# Fitting a minibinder to an aromatic, basic site on a cold-shock domain

A surface that mixes aromatic rings with positive charges poses a double problem: a partner must cover the rings without stranding nearby polar groups away from water. The target here, a bacterial cold-shock domain (CSD)-containing protein, presents such a site, with phenylalanines, a tyrosine and a histidine bordered by loops bearing lysine and arginine.

Target sequence: MLTGTVHQFNKQKGYGFITPDDHGRDLFVHFSAIVTPGFKTLDEGQRVRFVEIEGKRGMQAVEVEPLNREPND

Starting design, a helical minibinder of 86 residues: SSKALMRELLRIVREGENEPFATLLKRLRRFIKENGSLIKAELREILEGAVKDAEEILKKNDFNEYYDKEDFRMHIAQLAQAIGNQ

Computed backbone of the complex, before any changes:
Amino acid sequence: MLTGTVHQFNKQKGYGFITPDDHGRDLFVHFSAIVTPGFKTLDEGQRVRFVEIEGKRGMQAVEVEPLNREPND
Amino acid sequence: SSKALMRELLRIVREGENEPFATLLKRLRRFIKENGSLIKAELREILEGAVKDAEEILKKNDFNEYYDKEDFRMHIAQLAQAIGNQ
Repeated sequence: MLTGTVHQFNKQKGYGFITPDDHGRDLFVHFSAIVTPGFKTLDEGQRVRFVEIEGKRGMQAVEVEPLNREPND
Repeated sequence: SSKALMRELLRIVREGENEPFATLLKRLRRFIKENGSLIKAELREILEGAVKDAEEILKKNDFNEYYDKEDFRMHIAQLAQAIGNQ
């Protein structure tokens, strides 16, 4: 289980990229790999945990879960 | 009802598999015109944006390996499910 930061996520297309904390190469993330209930989306800059795998589209993040950061306390 | 909206949108997506992309987008525009006021604003905005982005991709022939007609259809199906639960 790795952690990282959402580099970008296009809500209208349902995909984006995550920058892992332990290395600088971005990982592709498709909305279907996000494990939150309801409409699956991410925000740019959001902190997440994930599993890195090699998939059809190269190195990907799966089992992506938000780290539950509250906005502006 | 919200479930009726979901079922109609899923039907459009399912039938769109074997239609030209432009035809699918026109049917989605009609769905939005006829039903948009019945969709929760945040979901409606995502749906409208998805259709607009897909129209621009089609117009410019700007497809890439990360996003194609099937990825679009999957995303609209997710929106339909969310609409059904609004």

Each round compares a variant with the parent, the best design so far. All structures and binding effects are computed predictions, and experiments might show otherwise.

## Round 1: Tyr67 to Ile

With Tyr67 changed to Ile, the design is expected to be a weaker binder. This binder loop tyrosine rests against target Lys13 and Tyr15, and a shorter, branched side chain probably covers them less well. The variant has no reliably modelled position on the target, so its contacts are unknown.

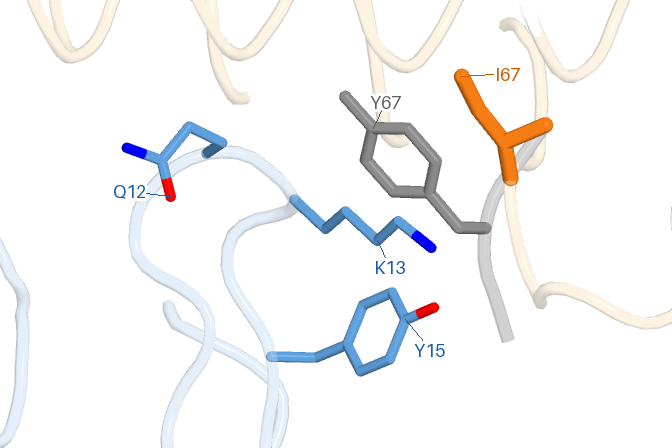
Tyr67 to Ile, with the old side chain in gray, the new one in orange, and target Gln12, Lys13 and Tyr15 in blue. In every panel, a dashed line is a polar contact in that particular model; the text goes by what most predictions agree on, which may be fewer bonds.

## Round 2: Glu65 to Asn, His75 to Asn, Gln78 to Ile

A much weaker binder is expected from these three mutations. In the parent, Glu65 makes a backbone hydrogen bond to target Arg57. On helix 4, His75 hydrogen-bonds to the target backbone at Lys11 and Gln12, and Gln78 does so at Lys40. Isoleucine cannot supply that side-chain bond, but the variant's placement is uncertain and no single mutation can be blamed.

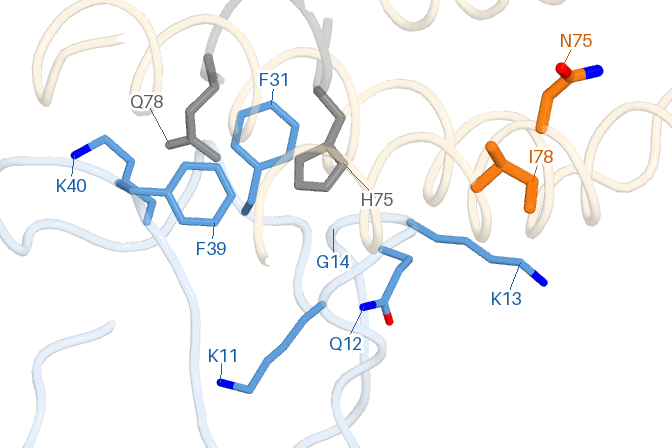
His75 to Asn and Gln78 to Ile, laid onto the parent's pose, with target Lys11, Gln12, Phe31, Phe39 and Lys40.

## Round 3: Asp71 to Tyr

Changing Asp71 to Tyr is expected to make a far weaker binder. The aspartate, on helix 4, forms a salt bridge with target Arg57. Tyrosine removes the charge and adds bulk, and both may matter, though no dependable complex emerges.

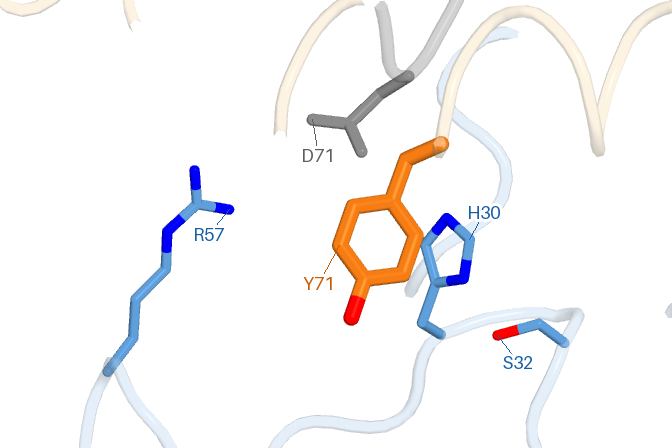
Asp71 to Tyr beside target His30, Ser32 and Arg57.

## Round 4: Asp53 to Ile, Asp71 to Leu, Gln78 to Met

This more hydrophobic variant is expected to be a weaker binder. The parent's Asp53, on helix 3, lies against target Lys13, while Asp71 pairs with target Arg57 and Gln78 bonds to the target backbone. The new contacts are unresolved, but nonpolar replacements plausibly fail to repay the polar interactions they remove.

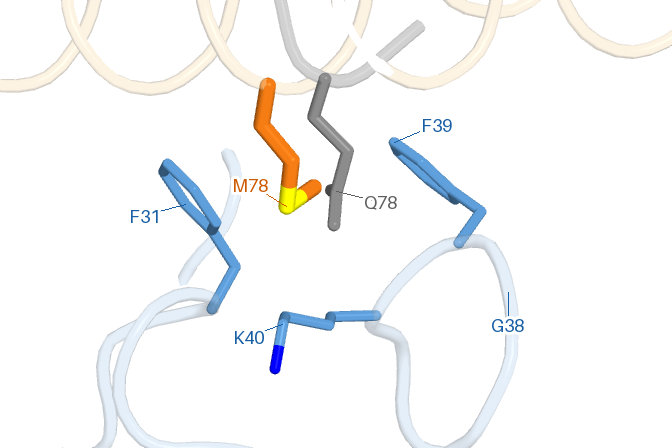
Gln78 to Met with target Phe31, Gly38, Phe39 and Lys40.

## Round 5: Asp71 to Ile

Asp71 to Ile alone is also expected to give a weaker binder. Although its geometry is uncertain, every replacement at this position removes the carboxylate facing target Arg57, suggesting a shared cause. Tyrosine's heavier penalty may reflect its size.

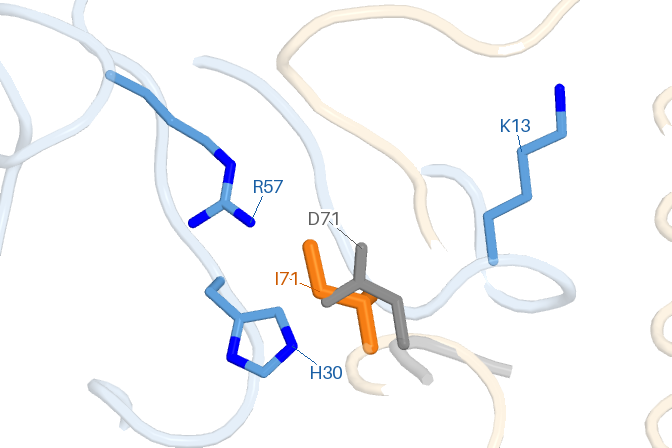
Asp71 to Ile near target Lys13, His30 and Arg57.

## Round 6: Ala50 to Asn, Asp53 to Ser, Gln78 to Tyr

The expectation for this trio is a weaker binder. Ala50 and Asp53 on helix 3 meet target Gln12 and Lys13 respectively, and Gln78 fits against target Phe31, Phe39 and Lys40. Tyrosine may be unable to reproduce glutamine's hydrogen bond, but the variant cannot be placed reliably and the three effects are inseparable.

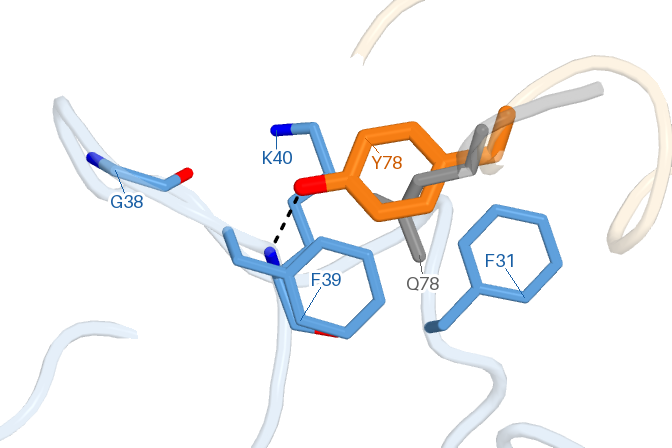
Gln78 to Tyr with target Phe31, Gly38, Phe39 and Lys40.

## Round 7: Lys40 to Ser, His75 to Asp, Gln78 to Asn

Together these mutations are expected to yield a much weaker binder. The binder's own Lys40, in a loop, has no persistent target contact, whereas His75 and Gln78 both reach the target backbone. Shorter side chains might fall short of those partners, though there is no trustworthy structure to confirm it.

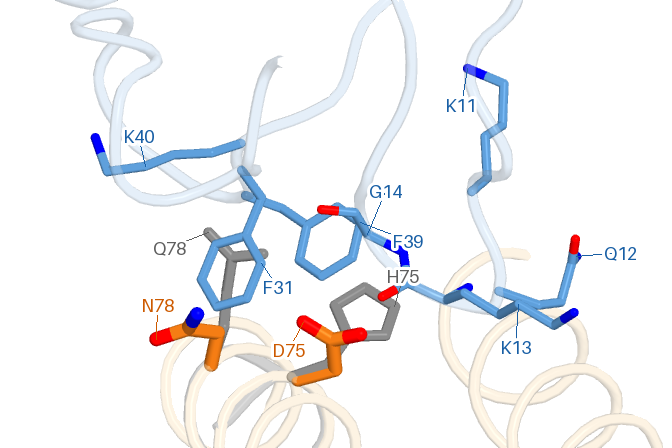
His75 to Asp and Gln78 to Asn, superimposed on the parent's pose, with target Lys11, Gln12, Phe31, Phe39 and Lys40.

## Round 8: His75 to Ser

The Ser75 variant is expected to be a weaker binder. Besides hydrogen-bonding, histidine touches the target's Gln12 to Gly14 stretch, Phe31 and Phe39. Serine's contacts remain undetermined, but it is probably too small to span this space.

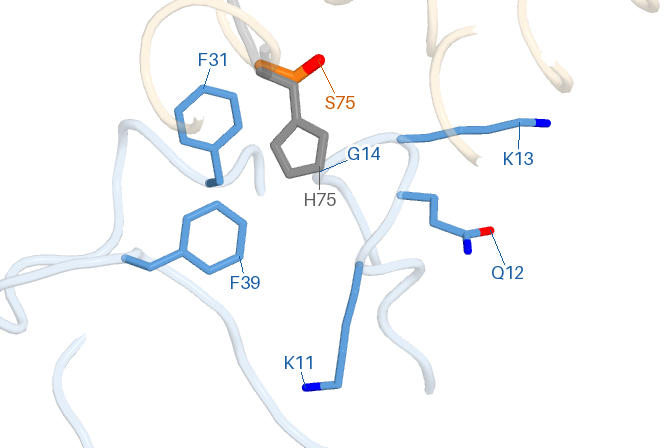
His75 to Ser among target Lys11 to Gly14, Phe31 and Phe39.

## Round 9: His75 to Gln

With His75 changed to Gln, the design is expected to be a stronger binder and becomes the parent. Glutamine keeps the hydrogen bond to the backbone of target Lys11 and lies against target Lys13, Phe31 and Phe39. It gains no new partner, so the benefit may come from a flexible amide that reaches the backbone more comfortably than a ring or a shorter side chain.

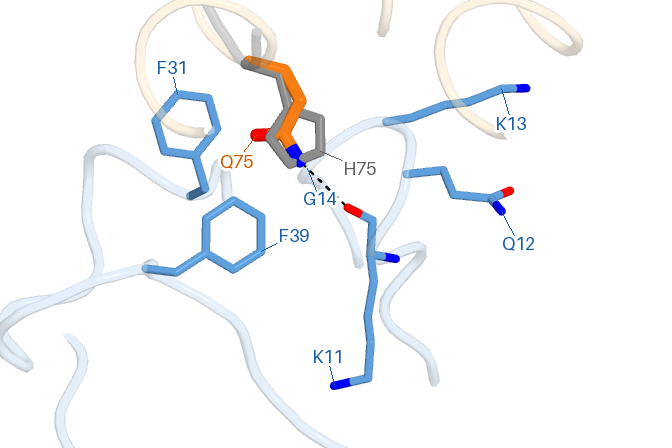
His75 to Gln among target Lys11 to Gly14, Phe31 and Phe39.

## Round 10: Tyr66 to Met

Tyr66 to Met is expected to give a comparable binder, so the parent stays. The loop tyrosine covers target Tyr15, Phe17 and Phe28 and makes a backbone hydrogen bond to target Arg57. Methionine retains only Tyr15 and Phe28, and binder Asp53 loses touch with target Lys13. A pliable hydrophobic chain apparently covers enough of the aromatic patch.

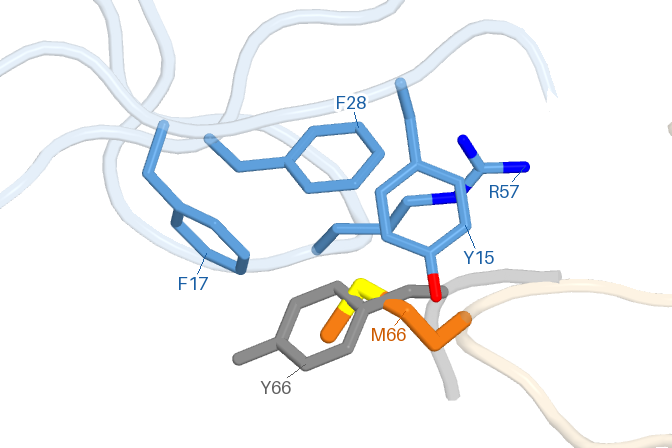
Tyr66 to Met with target Tyr15, Phe17, Phe28 and Arg57.

## Round 11: Lys69 to Glu

A stronger binder is expected from Lys69 to Glu, which is carried forward. Neither residue at this helix 4 position steadily touches the target, and binder Gln75 loses contact with target Phe31 and Phe39. Contacts do not explain the gain; attraction to the basic site from a distance is one possibility.

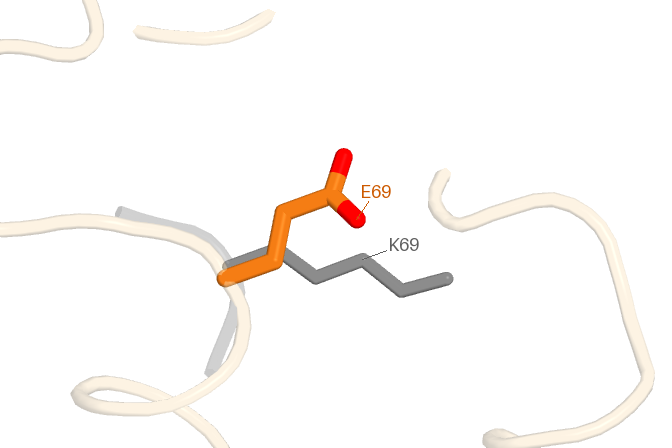
Lys69 to Glu, with no target residue close enough to draw.

## Round 12: Glu65 to Arg

Replacing Glu65 with Arg is expected to produce a far weaker binder. The parent's loop makes a backbone hydrogen bond here to target Arg57. Reversing the charge might repel that arginine or disturb the loop in this sequence context, but the variant's binding arrangement is unclear.

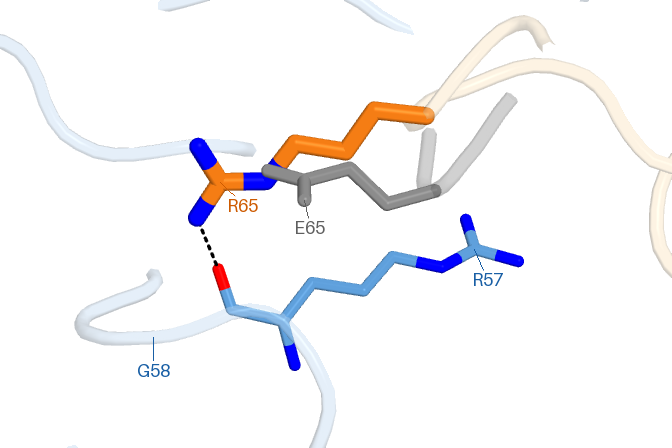
Glu65 to Arg near target Arg57 and Gly58.

## Round 13: Leu58 to His, Glu65 to Arg, Asp68 to Thr

This combination is expected to be a stronger binder, and all three mutations enter the parent. Position 58, on helix 3, has no lasting target contact before or after. Arg65 only grazes target Arg57, and Thr68 gives up aspartate's faint contact with it. The backbone hydrogen bond to Arg57 is lost at position 65, while binder Tyr66 regains one.

Arg65 thus fares very differently in new company. The loop may settle differently, but neither accompanying mutation is tested alone, so neither can take the credit.

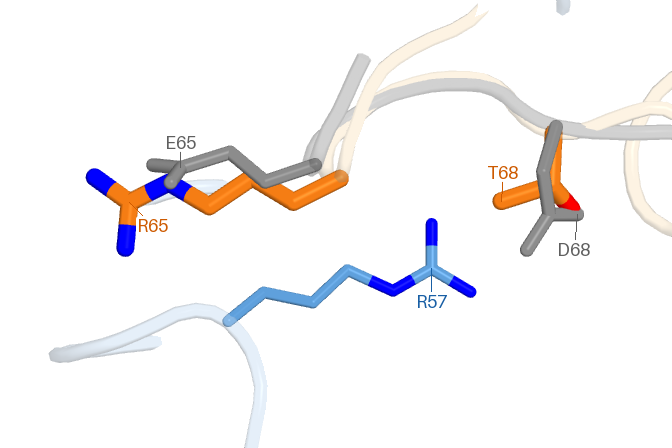
Glu65 to Arg and Asp68 to Thr with target Arg57.

## Round 14: Tyr66 to Lys

The Lys66 variant is expected to be a much weaker binder. Tyrosine's coverage of target Tyr15, Phe17 and Phe28 and its backbone bond give way to glancing contacts with target Tyr15 and Arg57. Binder Asp53 loses target Lys13, and binder Gln75 trades target Gln12 for Phe31 and Phe39. Since methionine is tolerated in an earlier parent, the likely trouble is positive charge on a hydrophobic patch beside an arginine.

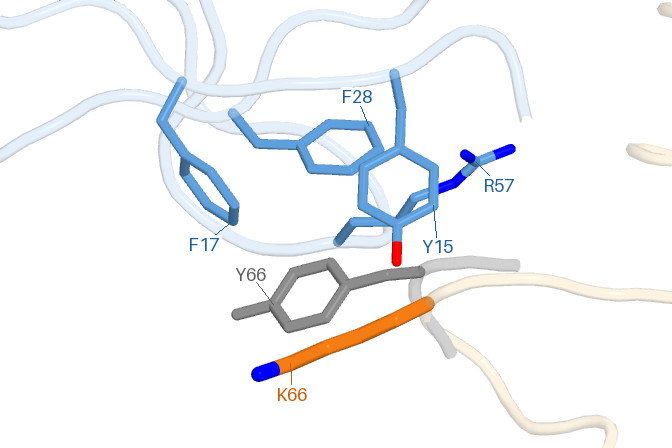
Tyr66 to Lys with target Tyr15, Phe17, Phe28 and Arg57.

## Round 15: Glu8 to Arg

Glu8 to Arg leaves expected binding about the same and is not kept. Neither side chain at this helix 1 position engages the target. Binder Gln75 picks up contact with target Phe31, without evident benefit.

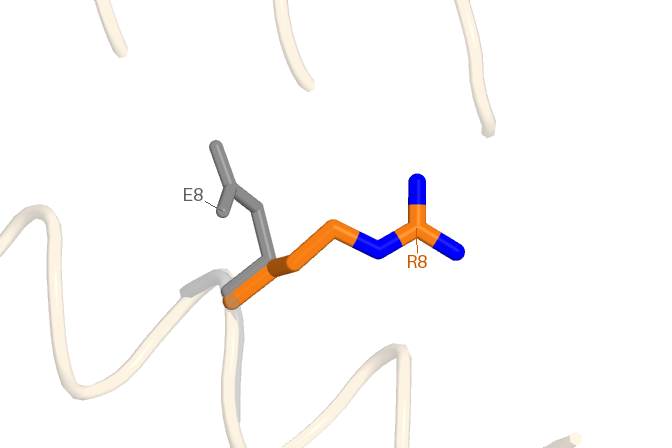
Glu8 to Arg, with no target residue near enough to show.

## Round 16: Ala50 to Ser

A binder of similar strength is expected from Ala50 to Ser, and the parent is retained. Alanine just brushes target Gln12, whereas serine hydrogen-bonds to its backbone. The new bond may merely repay the cost of taking a hydroxyl out of water.

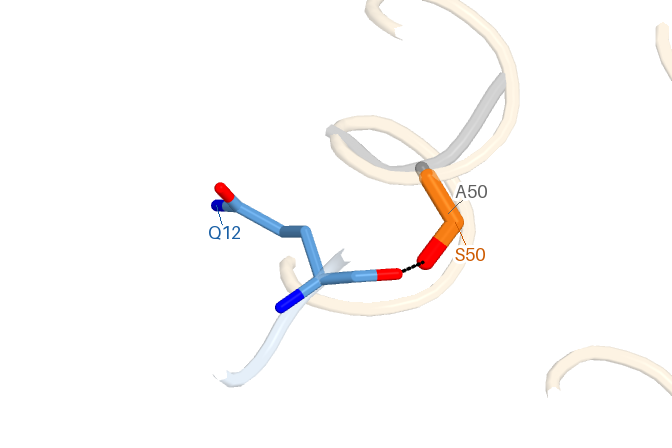
Ala50 to Ser beside target Gln12.

## What the target wants from a binder

The best design comes from round 13 and is expected to be a far stronger binder than the start. It carries Leu58 to His, Glu65 to Arg, Asp68 to Thr, Lys69 to Glu and His75 to Gln.

Final sequence: SSKALMRELLRIVREGENEPFATLLKRLRRFIKENGSLIKAELREILEGAVKDAEEIHKKNDFNRYYTEEDFRMQIAQLAQAIGNQ

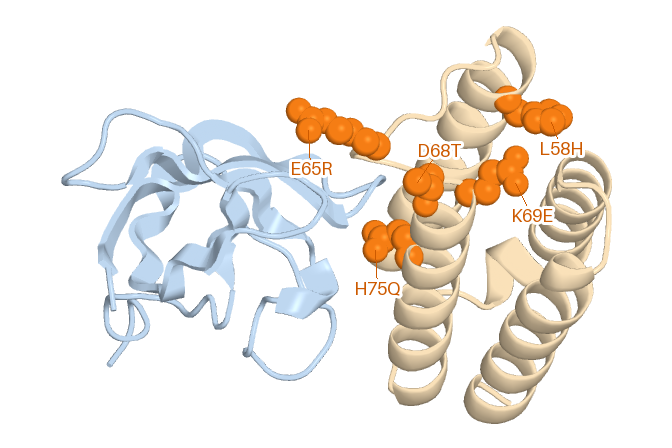
The whole final complex, with the target in pale blue, the binder in pale orange, and side chains that differ from the start as orange spheres.

The predictions favor hydrophobic cover for the target's rings. Binder Tyr66 lies over target Tyr15, Phe17 and Phe28, where methionine also serves, and binder Tyr67 meets target Lys13 and Tyr15. Binder Met74 covers target His30 and Phe31, while binder Ile46, Leu79 and Ala82 gather around target Phe39, though these four positions are never varied.

They also favor polar side chains of suitable charge and reach on helix 4. Asp71 pairs with target Arg57 and hydrogen-bonds to target His30. Gln75 and Gln78 bond to the target backbone at Lys11 and Lys40 respectively, although Gln78 is only changed alongside other residues. Glutamate is preferred to lysine at binder position 69, even without direct contact.

On the binder, the predictions argue against lysine at 66, isoleucine at 67, loss of the acid at 71 and short side chains at 75. Arginine at 65 is disfavored alone, and favored here only together with His58 and Thr68.